Designing a minibinder against a Burkholderia outer membrane protein

An arginine stood out at the chosen site on the target, an outer membrane protein from Burkholderia. Its backbone offered hydrogen bonds along the edge of a strand, while its long side chain offered both a packing surface and a positive charge.

Target sequence, possibly one domain of the protein: MRMPIIPTFLLALASVSANAATSITIDARQNCIQGALNPNSPYGAPATFQLAPGRYVMSLSSDSMSCSGGNVTPGCLIDGVIVQGGWGNARWGVSVRQQPIVVDVGGSGNANLWAYTSDDVCSDNSGQATLLIQQAN

Starting binder, 88 residues long: GVVIILQPEGDEIIAKLYDDDGDDDDDYTVKIKVNPDDTVTFTLKTKDGDIVTLTMPRRGISYQRKALIFLNFLRLNGFIDVRVIAEQ

The predicted pose of the binder on its target:
């Protein structure tokens, strides 16, 4: 059975899987990492968090992030939030938008993950996204 | 700039990234796979055995834009040196 577990709820919902929801705010400037085409541009840092190994459903519950010229300009690389993890020679990433996506986190202990967006010019971006993470069965 | 050449191969698409500054020793072959869950996965496998993947929703952006996002992901993770390209 797969269904989204009801997000954070009152005590009356002891739903299966006891799925906890994590909400992480990603800021289009503060969590923007230097784009490939403008390596000298000022930038911020990824948001960091940990997840135990397992299967998760990730989505953006909101996303108002924008480049100063709008998200359709050729230099704007904002397209949701990138979540990345992995180890040594096995690196992975997922571009998360409002449409939910399944992300499998491997390993034998808690994984250190990054969440960020990217643009050629981070300093004039605006807006935020909310990354919602729910453990699946 | 970077030139992206797409070549179909079975149920995958092989993308070749070409640096147009006149040095083509950095030949990057990227596989693109359309997944059953309506996502696409870009995979680079380096000569050193590194495996780098980025999975994105299939709809909503062009493959050219997906490729640029993957290029940026590769650069941020140290698999290509975009600064060298920009300085040429």
């Amino acid at each position: 059975m797969r269904m989204p577990i009801i997000p954070t709820f009152l005590l009356a919902l002891a739903s299966v899987s006891a799925n906890a929801a994590t909400s992480i705010t990603i800021d289009a400037r503060q969590n923007c990492i230097q784009g490939a085409l403008n390596p000298n541009s000022p930038y911020g840092a990824p948001a960091t968090f940990q997840l135990a190994p397992g299967r998760y459903v990730m989505s953006l519950s909101s996303d108002s992030m924008s480049c100063s010229g709008g998200n359709v300009t050729p230099g704007c690389l904002i397209d949701g939030v990138i979540v990345q993890g992995g180890w040594g020679n096995a690196r992975w990433g997922v571009s998360v938008r409002q449409q939910p996506i399944v992300v499998d986190v491997g390993g034998s202990g808690n994984a250190n993950l990054w969440a960020y967006t990217s643009d050629d010019v981070c300093s004039d971006n605006s807006g935020q996204a909310t990354l919602l993470i729910q453990q699946a069965n | 700039g970077v030139v992206i050449i797409l070549q179909p191969e079975g149920d995958e698409i092989i993308a070749k990234l070409y640096d147009d500054d006149g040095d083509d020793d950095d030949d990057y072959t990227v596989k693109i796979k359309v997944n059953p869950d309506d996502t696409v996965t870009f995979t680079l496998k380096t000569k050193d055995g590194d495996i780098v993947t980025l999975t994105m929703p299939r709809r909503g952006i062009s493959y050219q834009r997906k490729a640029l996002i993957f290029l940026n992901f590769l650069r941020l993770n140290g698999f290509i040196d975009v600064r060298v390209i920009a300085e040429q």

That arginine was Arg91. The binder's fifth strand paired, backbone to backbone, with target Asn89, Arg91, Gly93 and Ser95. Beside it, the binder's first helix lay across a patch that included target Ile33, Ala36, Trp92 and Tyr116. All structures and binding outcomes here were predicted by computer, not measured. Each variant was built on the best design so far, called the current lead, and compared with it.

1. T53E and P57D placed two acids in the binder's pairing strand. Thr53 had made backbone hydrogen bonds with target Arg91 and Gly93, and Pro57 had rested on target Ser95 and Arg97. The variant scored about level with the starting design, which remained the lead. Glu53 kept the backbone bonds, while Asp57 touched only Arg97. Strand pairing uses main-chain atoms, which probably explains why it survived the new side chains.

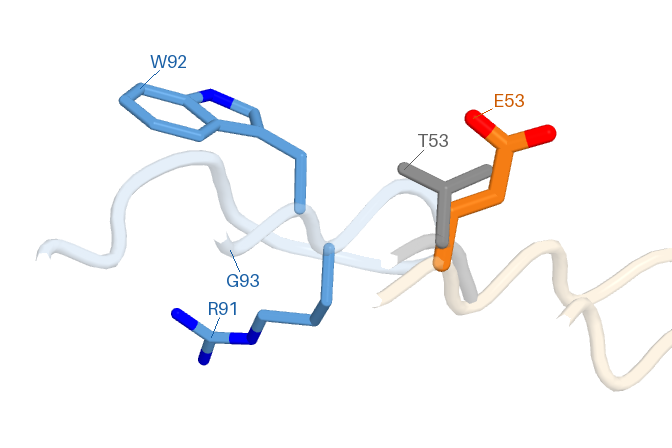
T53E beside target Arg91, Trp92 and Gly93, with the old side chain in gray, the new one in orange and target residues in blue. Here and below, any dashes link polar atoms that lie close in one sampled model; only those that persist from model to model count as bonds in the text.

2. Q64R and L71T altered two positions in the binder's helix, neither of which had steadily touched the target. This pair scored above the current lead, and both changes were carried forward. The binder shifted: Thr71 settled on target Ala36, binder Leu54 met target Ile82, and binder Arg65 hydrogen-bonded to the backbone of target Ser118. Arg64 had no steady partner. A better-seated helix may have been the benefit, though neither change could be credited alone.

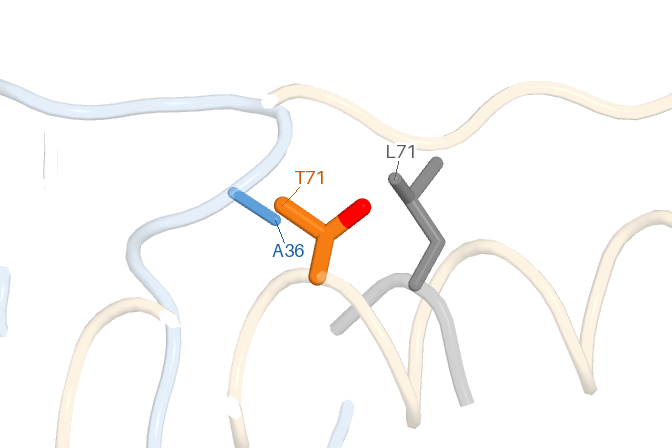
L71T shown with target Ala36.

3. V52I enlarged a binder residue lying against target Arg91, and N72H replaced an asparagine that had hydrogen-bonded to the backbone of target Ile33 and Ala36. The result was roughly a tie, so neither was kept. Ile52 stayed on Arg91. In a shifted pose, His72 touched target Ala36, Leu37 and Leu77 and hydrogen-bonded to target Ser118, apparently exchanging one set of contacts for another of similar worth.

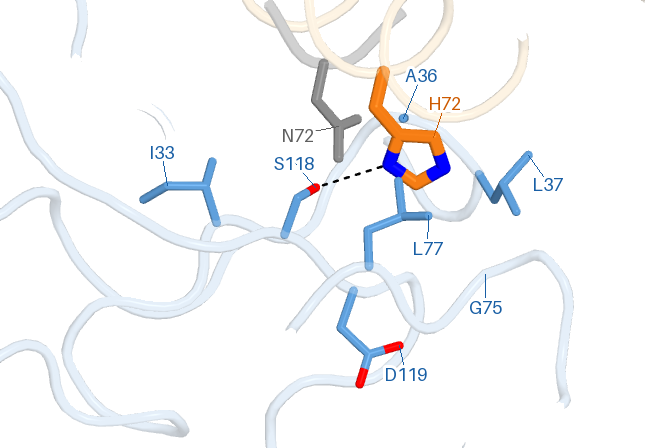
N72H among target residues including Ile33, Ala36, Leu37, Leu77 and Ser118.

4. I61V shortened a binder loop residue that had leaned on target Arg97, while N77F removed an amide hydrogen-bonded to target Arg91. The variant scored on a par with the current lead and was set aside. Val61 only grazed Arg97, and Phe77 spread over target Gln84, Gly85 and Arg91. That packing, with a new salt bridge from binder Asp50 to Arg91, may have offset the hydrogen bonds lost here and elsewhere.

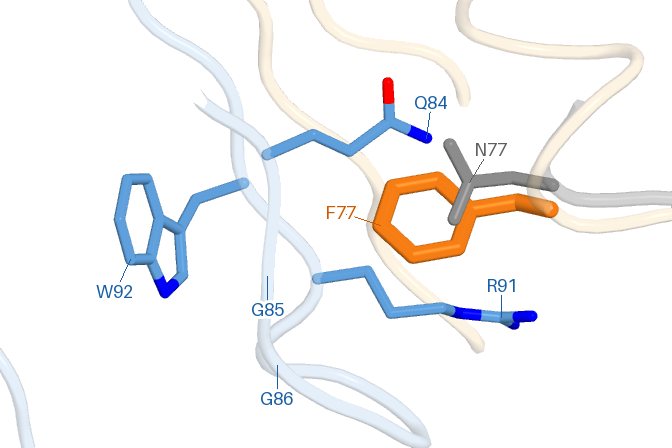
N77F near target Gln84, Gly85, Gly86, Arg91 and Trp92.

5. Y28I changed a binder residue with no steady target contact, and N72D put a charge on the side chain that had bonded to the backbone of target Ile33 and Ala36. Together they scored above the current lead, and the variant took its place. Asp72 hydrogen-bonded to target Ser118 and to the backbone of target Gly35 and Ala36. Binder Arg64 now formed a salt bridge with target Asp120, and binder Arg75 reached target Pro39. A carboxylate is a good acceptor for backbone amides and hydroxyls, making Asp72 the likelier contributor, although its effect was not separated from that of Ile28.

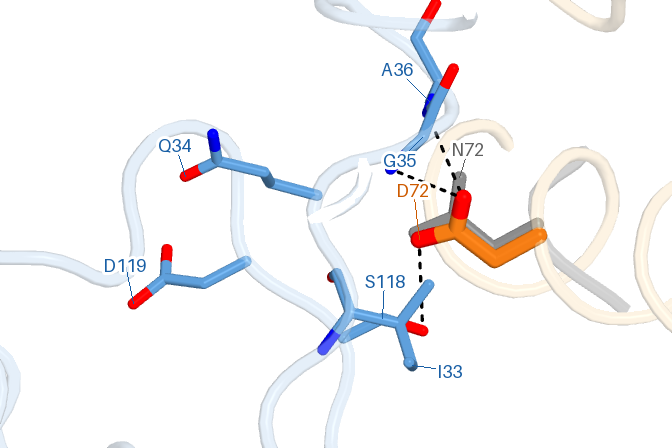
N72D with target Ile33 through Ala36, Ser118 and Asp119.

6. K45T and E87Q each removed a charge from a binder position without a steady partner on the target. The score hardly moved, and the lead from variant 5 stayed. Neither new residue engaged the target, so these positions probably lay too far from the interface to matter much.

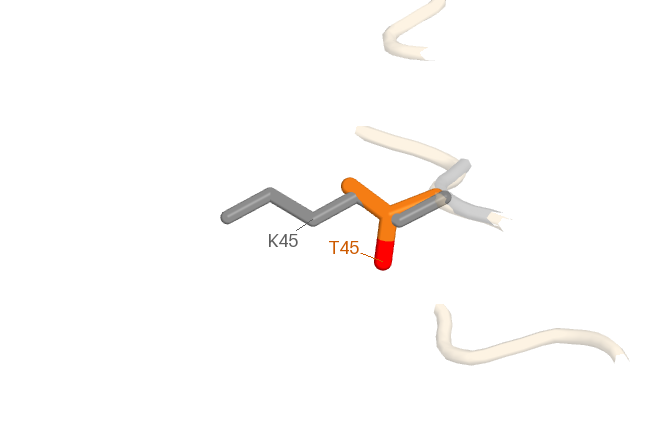
K45T, with no target residue close enough to be drawn.

7. V34T and V52L replaced two binder valines, the first without steady target contact and the second lying on target Arg91. This variant scored much like the current lead and was not adopted. Thr34 made no lasting contact, Leu52 merely brushed target Asn89 and Arg91, and binder Asp72 lost its packing against target Gly35. A close fit at position 52 therefore seemed dispensable.

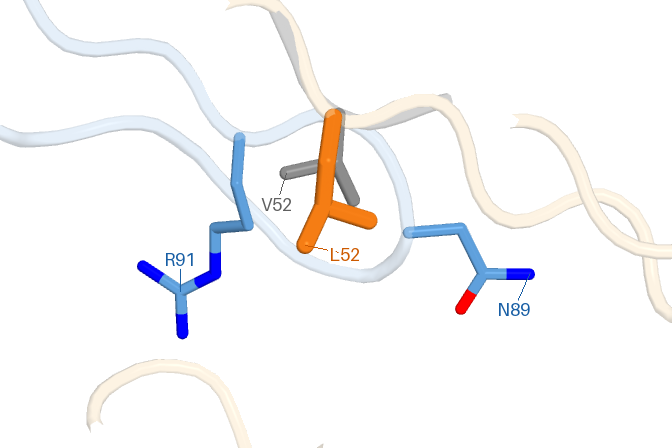
V52L next to target Asn89 and Arg91.

8. T53D changed the binder residue paired with target Arg91 and Gly93, and I69L reshaped a helix side chain that had sat on target Ile82. The variant scored below the current lead. Asp53 kept the backbone bonds and touched target Trp92, but Leu69 left Ile82 and only skimmed target Ser95 and Arg97. As the pose shifted, binder Leu54 also left Ile82, and the salt bridge to target Asp120 broke. Looser hydrophobic packing could have been responsible, as could aspartate's general reluctance to sit in a strand.

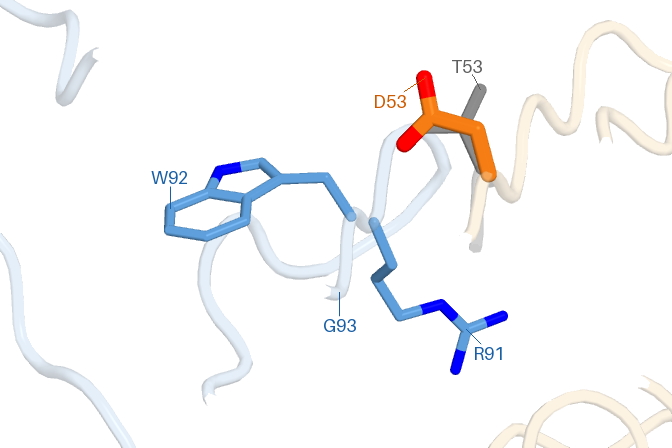
T53D alongside target Arg91, Trp92 and Gly93.

9. R59W and I69H brought rings into the binder's loop and helix. Arg59 had made a hydrogen bond through its backbone to target Arg97, and Ile69 had contacted target Ile82. The pair scored far below the current lead. Trp59 found no steady partner, His69 scarcely reached target Ser118, and binder Arg64 and Arg65 lost their bonds to target Asp120 and Ser118. A polar ring was plausibly a poor substitute against Ile82, though the bulky tryptophan may have shared the blame.

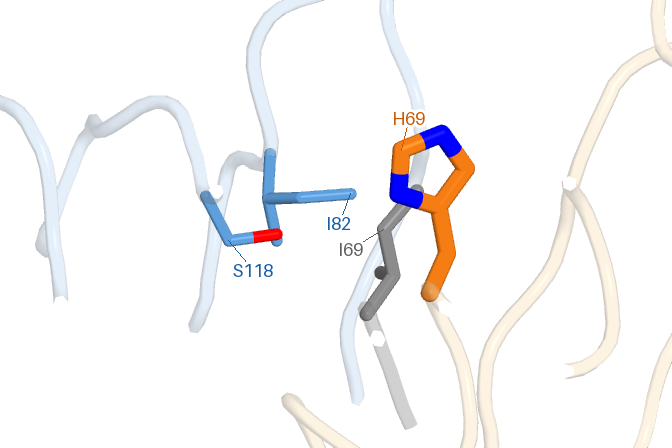
I69H with target Ile82 and Ser118.

10. K31E reversed a charge in the binder's third strand, and V82I enlarged a side chain in its sixth. Neither original residue had steadily contacted the target. The two designs scored about alike, leaving the current lead in place. The new residues also stayed clear of the target, suggesting that even a charge reversal mattered little there.

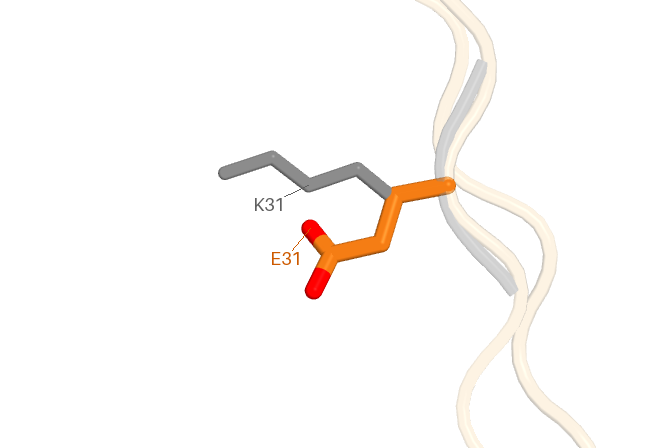
K31E, which had no target residue near enough to show.

11. D72H and R75Y both fell in the binder's helix. Asp72 had hydrogen-bonded to target Gly35, Ala36 and Ser118, and Arg75 to the backbone of target Pro39. The score dropped far below that of the current lead. In a shifted pose, His72 simply rested on Ser118 and Tyr75 on Gly35 and Ala36, without those hydrogen bonds. Histidine had been tolerated in place of asparagine in variant 3, so the cost here probably reflected giving up the aspartate's network, replacing the arginine, or both.

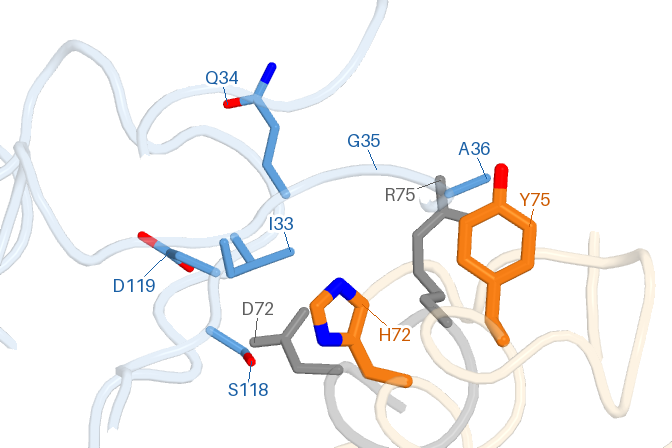
D72H and R75Y near target Ile33 through Ala36, Ser118 and Asp119, with the old binder laid onto the new pose.

12. L54N replaced a binder leucine nestled against target Ile82 and Gly93, and R64N replaced the arginine bridging to target Asp120. This variant scored far below the current lead. It could not be placed reliably on the target, so no new contacts could be read. A polar amide would be expected to suit the hydrophobic spot poorly, and a neutral one could not make the salt bridge. Either loss might have mattered.

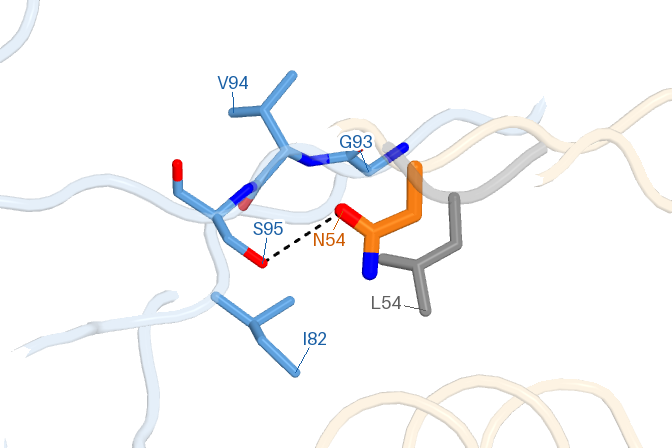
L54N with target Ile82, Gly93, Val94 and Ser95.

13. I51D and F73D exchanged two hydrophobic binder residues for aspartate. Ile51 had paired through its backbone with target Asn89 and Arg91, while Phe73 had covered target Gln84, Trp92 and Gly93. The result lay far below the current lead, and no dependable complex emerged. Putting a small charged group where an aromatic ring had packed was a likely cause, since burying a charge is costly, but the strand change may also have contributed.

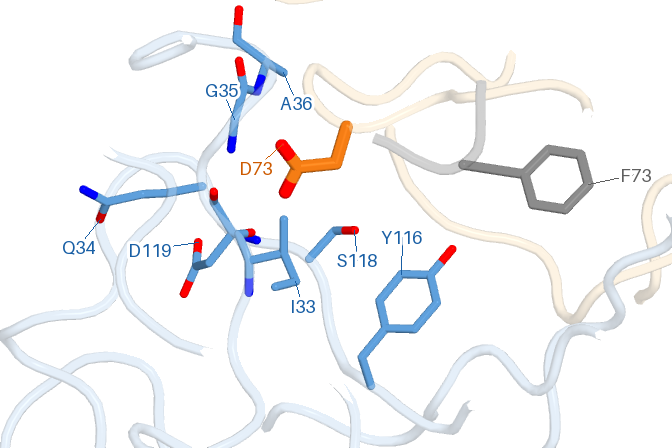
F73D laid onto the earlier design's pose, with target Ile33 through Ala36, Tyr116, Ser118 and Asp119.

14. M56D put an acid where the binder's methionine had touched target Ser95, and N77W put a large ring where its asparagine had touched target Arg91. The variant scored far below the current lead. Its position on the target was too uncertain for contacts to explain why. Phenylalanine had been tolerated at position 77 in variant 4, which cast suspicion on Asp56 in the pairing strand or on tryptophan's extra bulk.

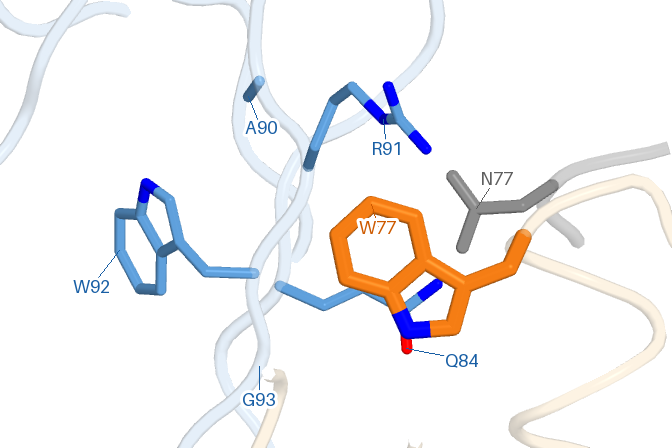
N77W beside target Gln84 and Ala90 through Gly93.

15. D72E lengthened the binder acid that had bonded to target Gly35, Ala36 and Ser118, while R75A cut back the arginine that had reached target Pro39. Together they scored far below the current lead. The pose shifted, Glu72 retained only the hydrogen bond to Ser118, and Ala75 had no steady contact. Keeping the negative charge was thus not enough. The site may have needed aspartate's shorter reach, the support of Arg75, or both.

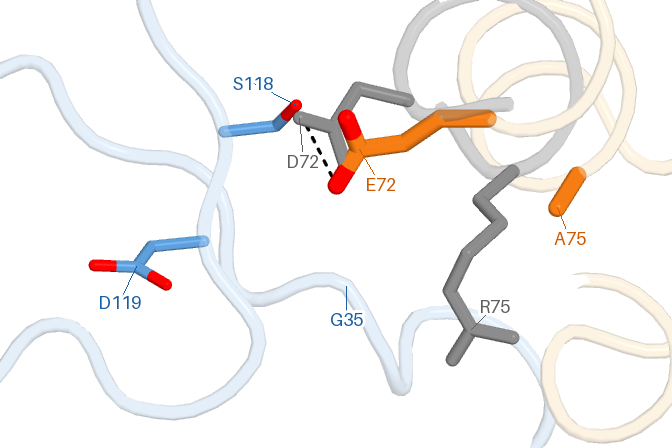
D72E and R75A near target Gly35, Ser118 and Asp119, with the old binder superimposed on the new pose.

16. V52I, at the binder position resting on target Arg91, came this time with L68V, which shortened a leucine lying along target Ser118, Asp119 and Asp120. The variant scored about even with the current lead and was not kept. Ile52 held its contact, Val68 touched target Ala36 instead, and binder Leu76 gained target Pro46. The new packing may have made up for the old.

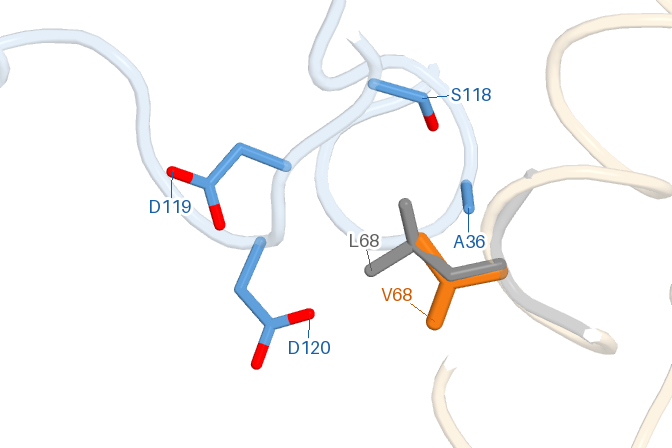
L68V with target Ala36, Ser118, Asp119 and Asp120.

17. M56Q and R59E altered the binder's pairing strand and the loop after it, where Met56 had touched target Ser95 and the backbone of Arg59 had bonded to target Arg97. The score came in below the current lead's. Gln56 still met Ser95, but Glu59 lost the bond and only grazed target Gln99. The binder shifted, giving up the contact between its Leu54 and target Ile82 and the salt bridge to target Asp120. This stretch seemed to help position the whole interface.

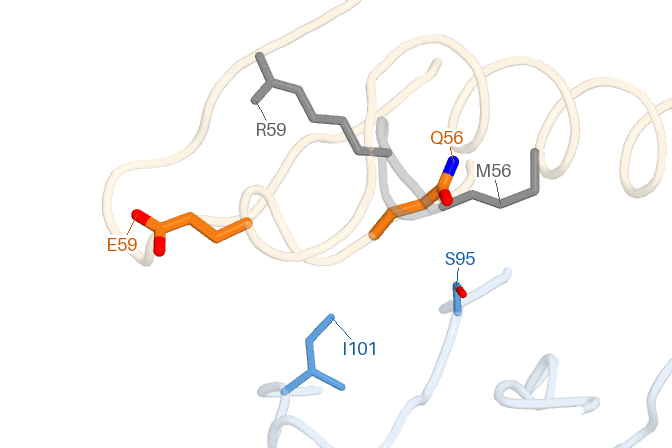
M56Q and R59E shown with target Ser95 and Ile101.

18. T53D and M56H both lay in the binder's pairing strand, where Thr53 had bonded to target Arg91 and Gly93 and Met56 had rested on target Ser95. This combination scored below the current lead. Those contacts survived, and Asp53 added target Trp92, but binder Arg64 and Leu68 both lost target Asp120. Both variants with Asp53 had now fallen short, whereas one with Glu53 had tied an earlier lead. That fitted aspartate's weaker preference for strands, although T53D was never tested alone.

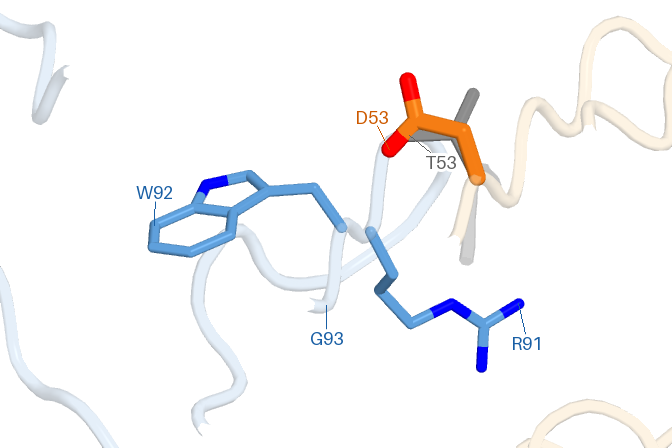
T53D in this variant, with target Arg91, Trp92 and Gly93.

19. D50E and I51E set two glutamates side by side in the binder. Asp50 had lightly touched target Asn89, and Ile51 had paired with the backbone of target Asn89 and Arg91. The variant scored below the current lead. Yet Glu50 formed a salt bridge with Arg91 and Glu51 kept the pairing, so the contacts did not explain the drop. Losing a strand-favoring isoleucine or crowding acids together may have cost more than the bridge returned.

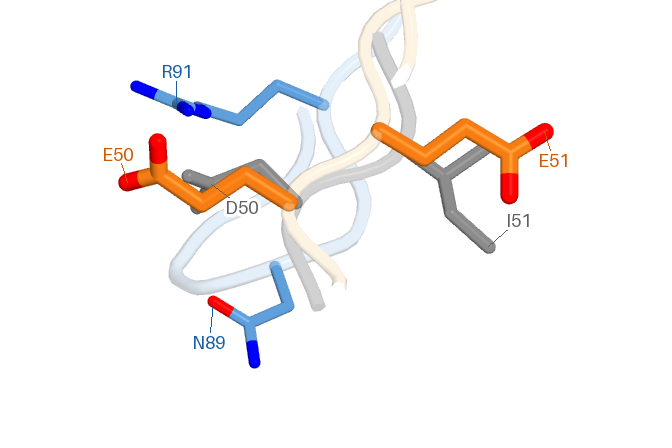
I51E and D50E beside target Asn89 and Arg91.

The best design overall was variant 5, which carried Y28I, Q64R, L71T and N72D. It scored far above the starting binder, and its interface was predicted with confidence.

Final sequence: GVVIILQPEGDEIIAKLYDDDGDDDDDITVKIKVNPDDTVTFTLKTKDGDIVTLTMPRRGISYRRKALIFTDFLRLNGFIDVRVIAEQ

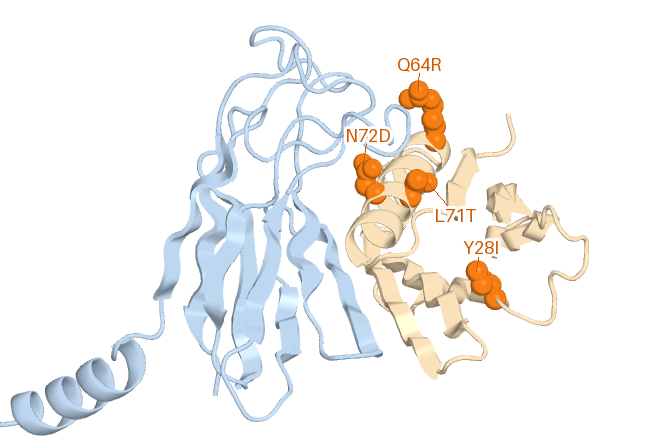
The whole final complex, with the target in pale blue, the binder in pale orange and the side chains that differ from the start as orange spheres.

The predictions favored a binder that combined a paired strand with a well-seated helix, though changes always came in pairs and each residue's role remained an inference. In the strand, binder positions 51, 53 and 55 supplied backbone bonds to target Asn89, Arg91, Gly93 and Ser95, and strand-favoring isoleucine and threonine suited them. Hydrophobic side chains did the main packing: binder Leu54 and Ile69 on target Ile82, binder Phe73 on target Trp92, and binder Leu76, never varied, on target Trp114 and Tyr116. Binder Met56 and Arg59 were best left in place beside target Ser95 and Arg97.

On the helix, the favored arrangement was a short acid at position 72, bonded to target Gly35, Ala36 and Ser118, with threonine at 71 against Ala36 and arginines at 64 and 75 reaching target Asp120 and Pro39. Binder positions 52 and 68 tolerated other aliphatic residues, and variants changed only away from the interface gained nothing. The predictions argued against making the hydrophobic contacts polar, introducing aspartate at 51, 53 or 56, replacing Asp72 and Arg75 together, and clustering glutamates beside target Arg91, even when one of them formed a salt bridge.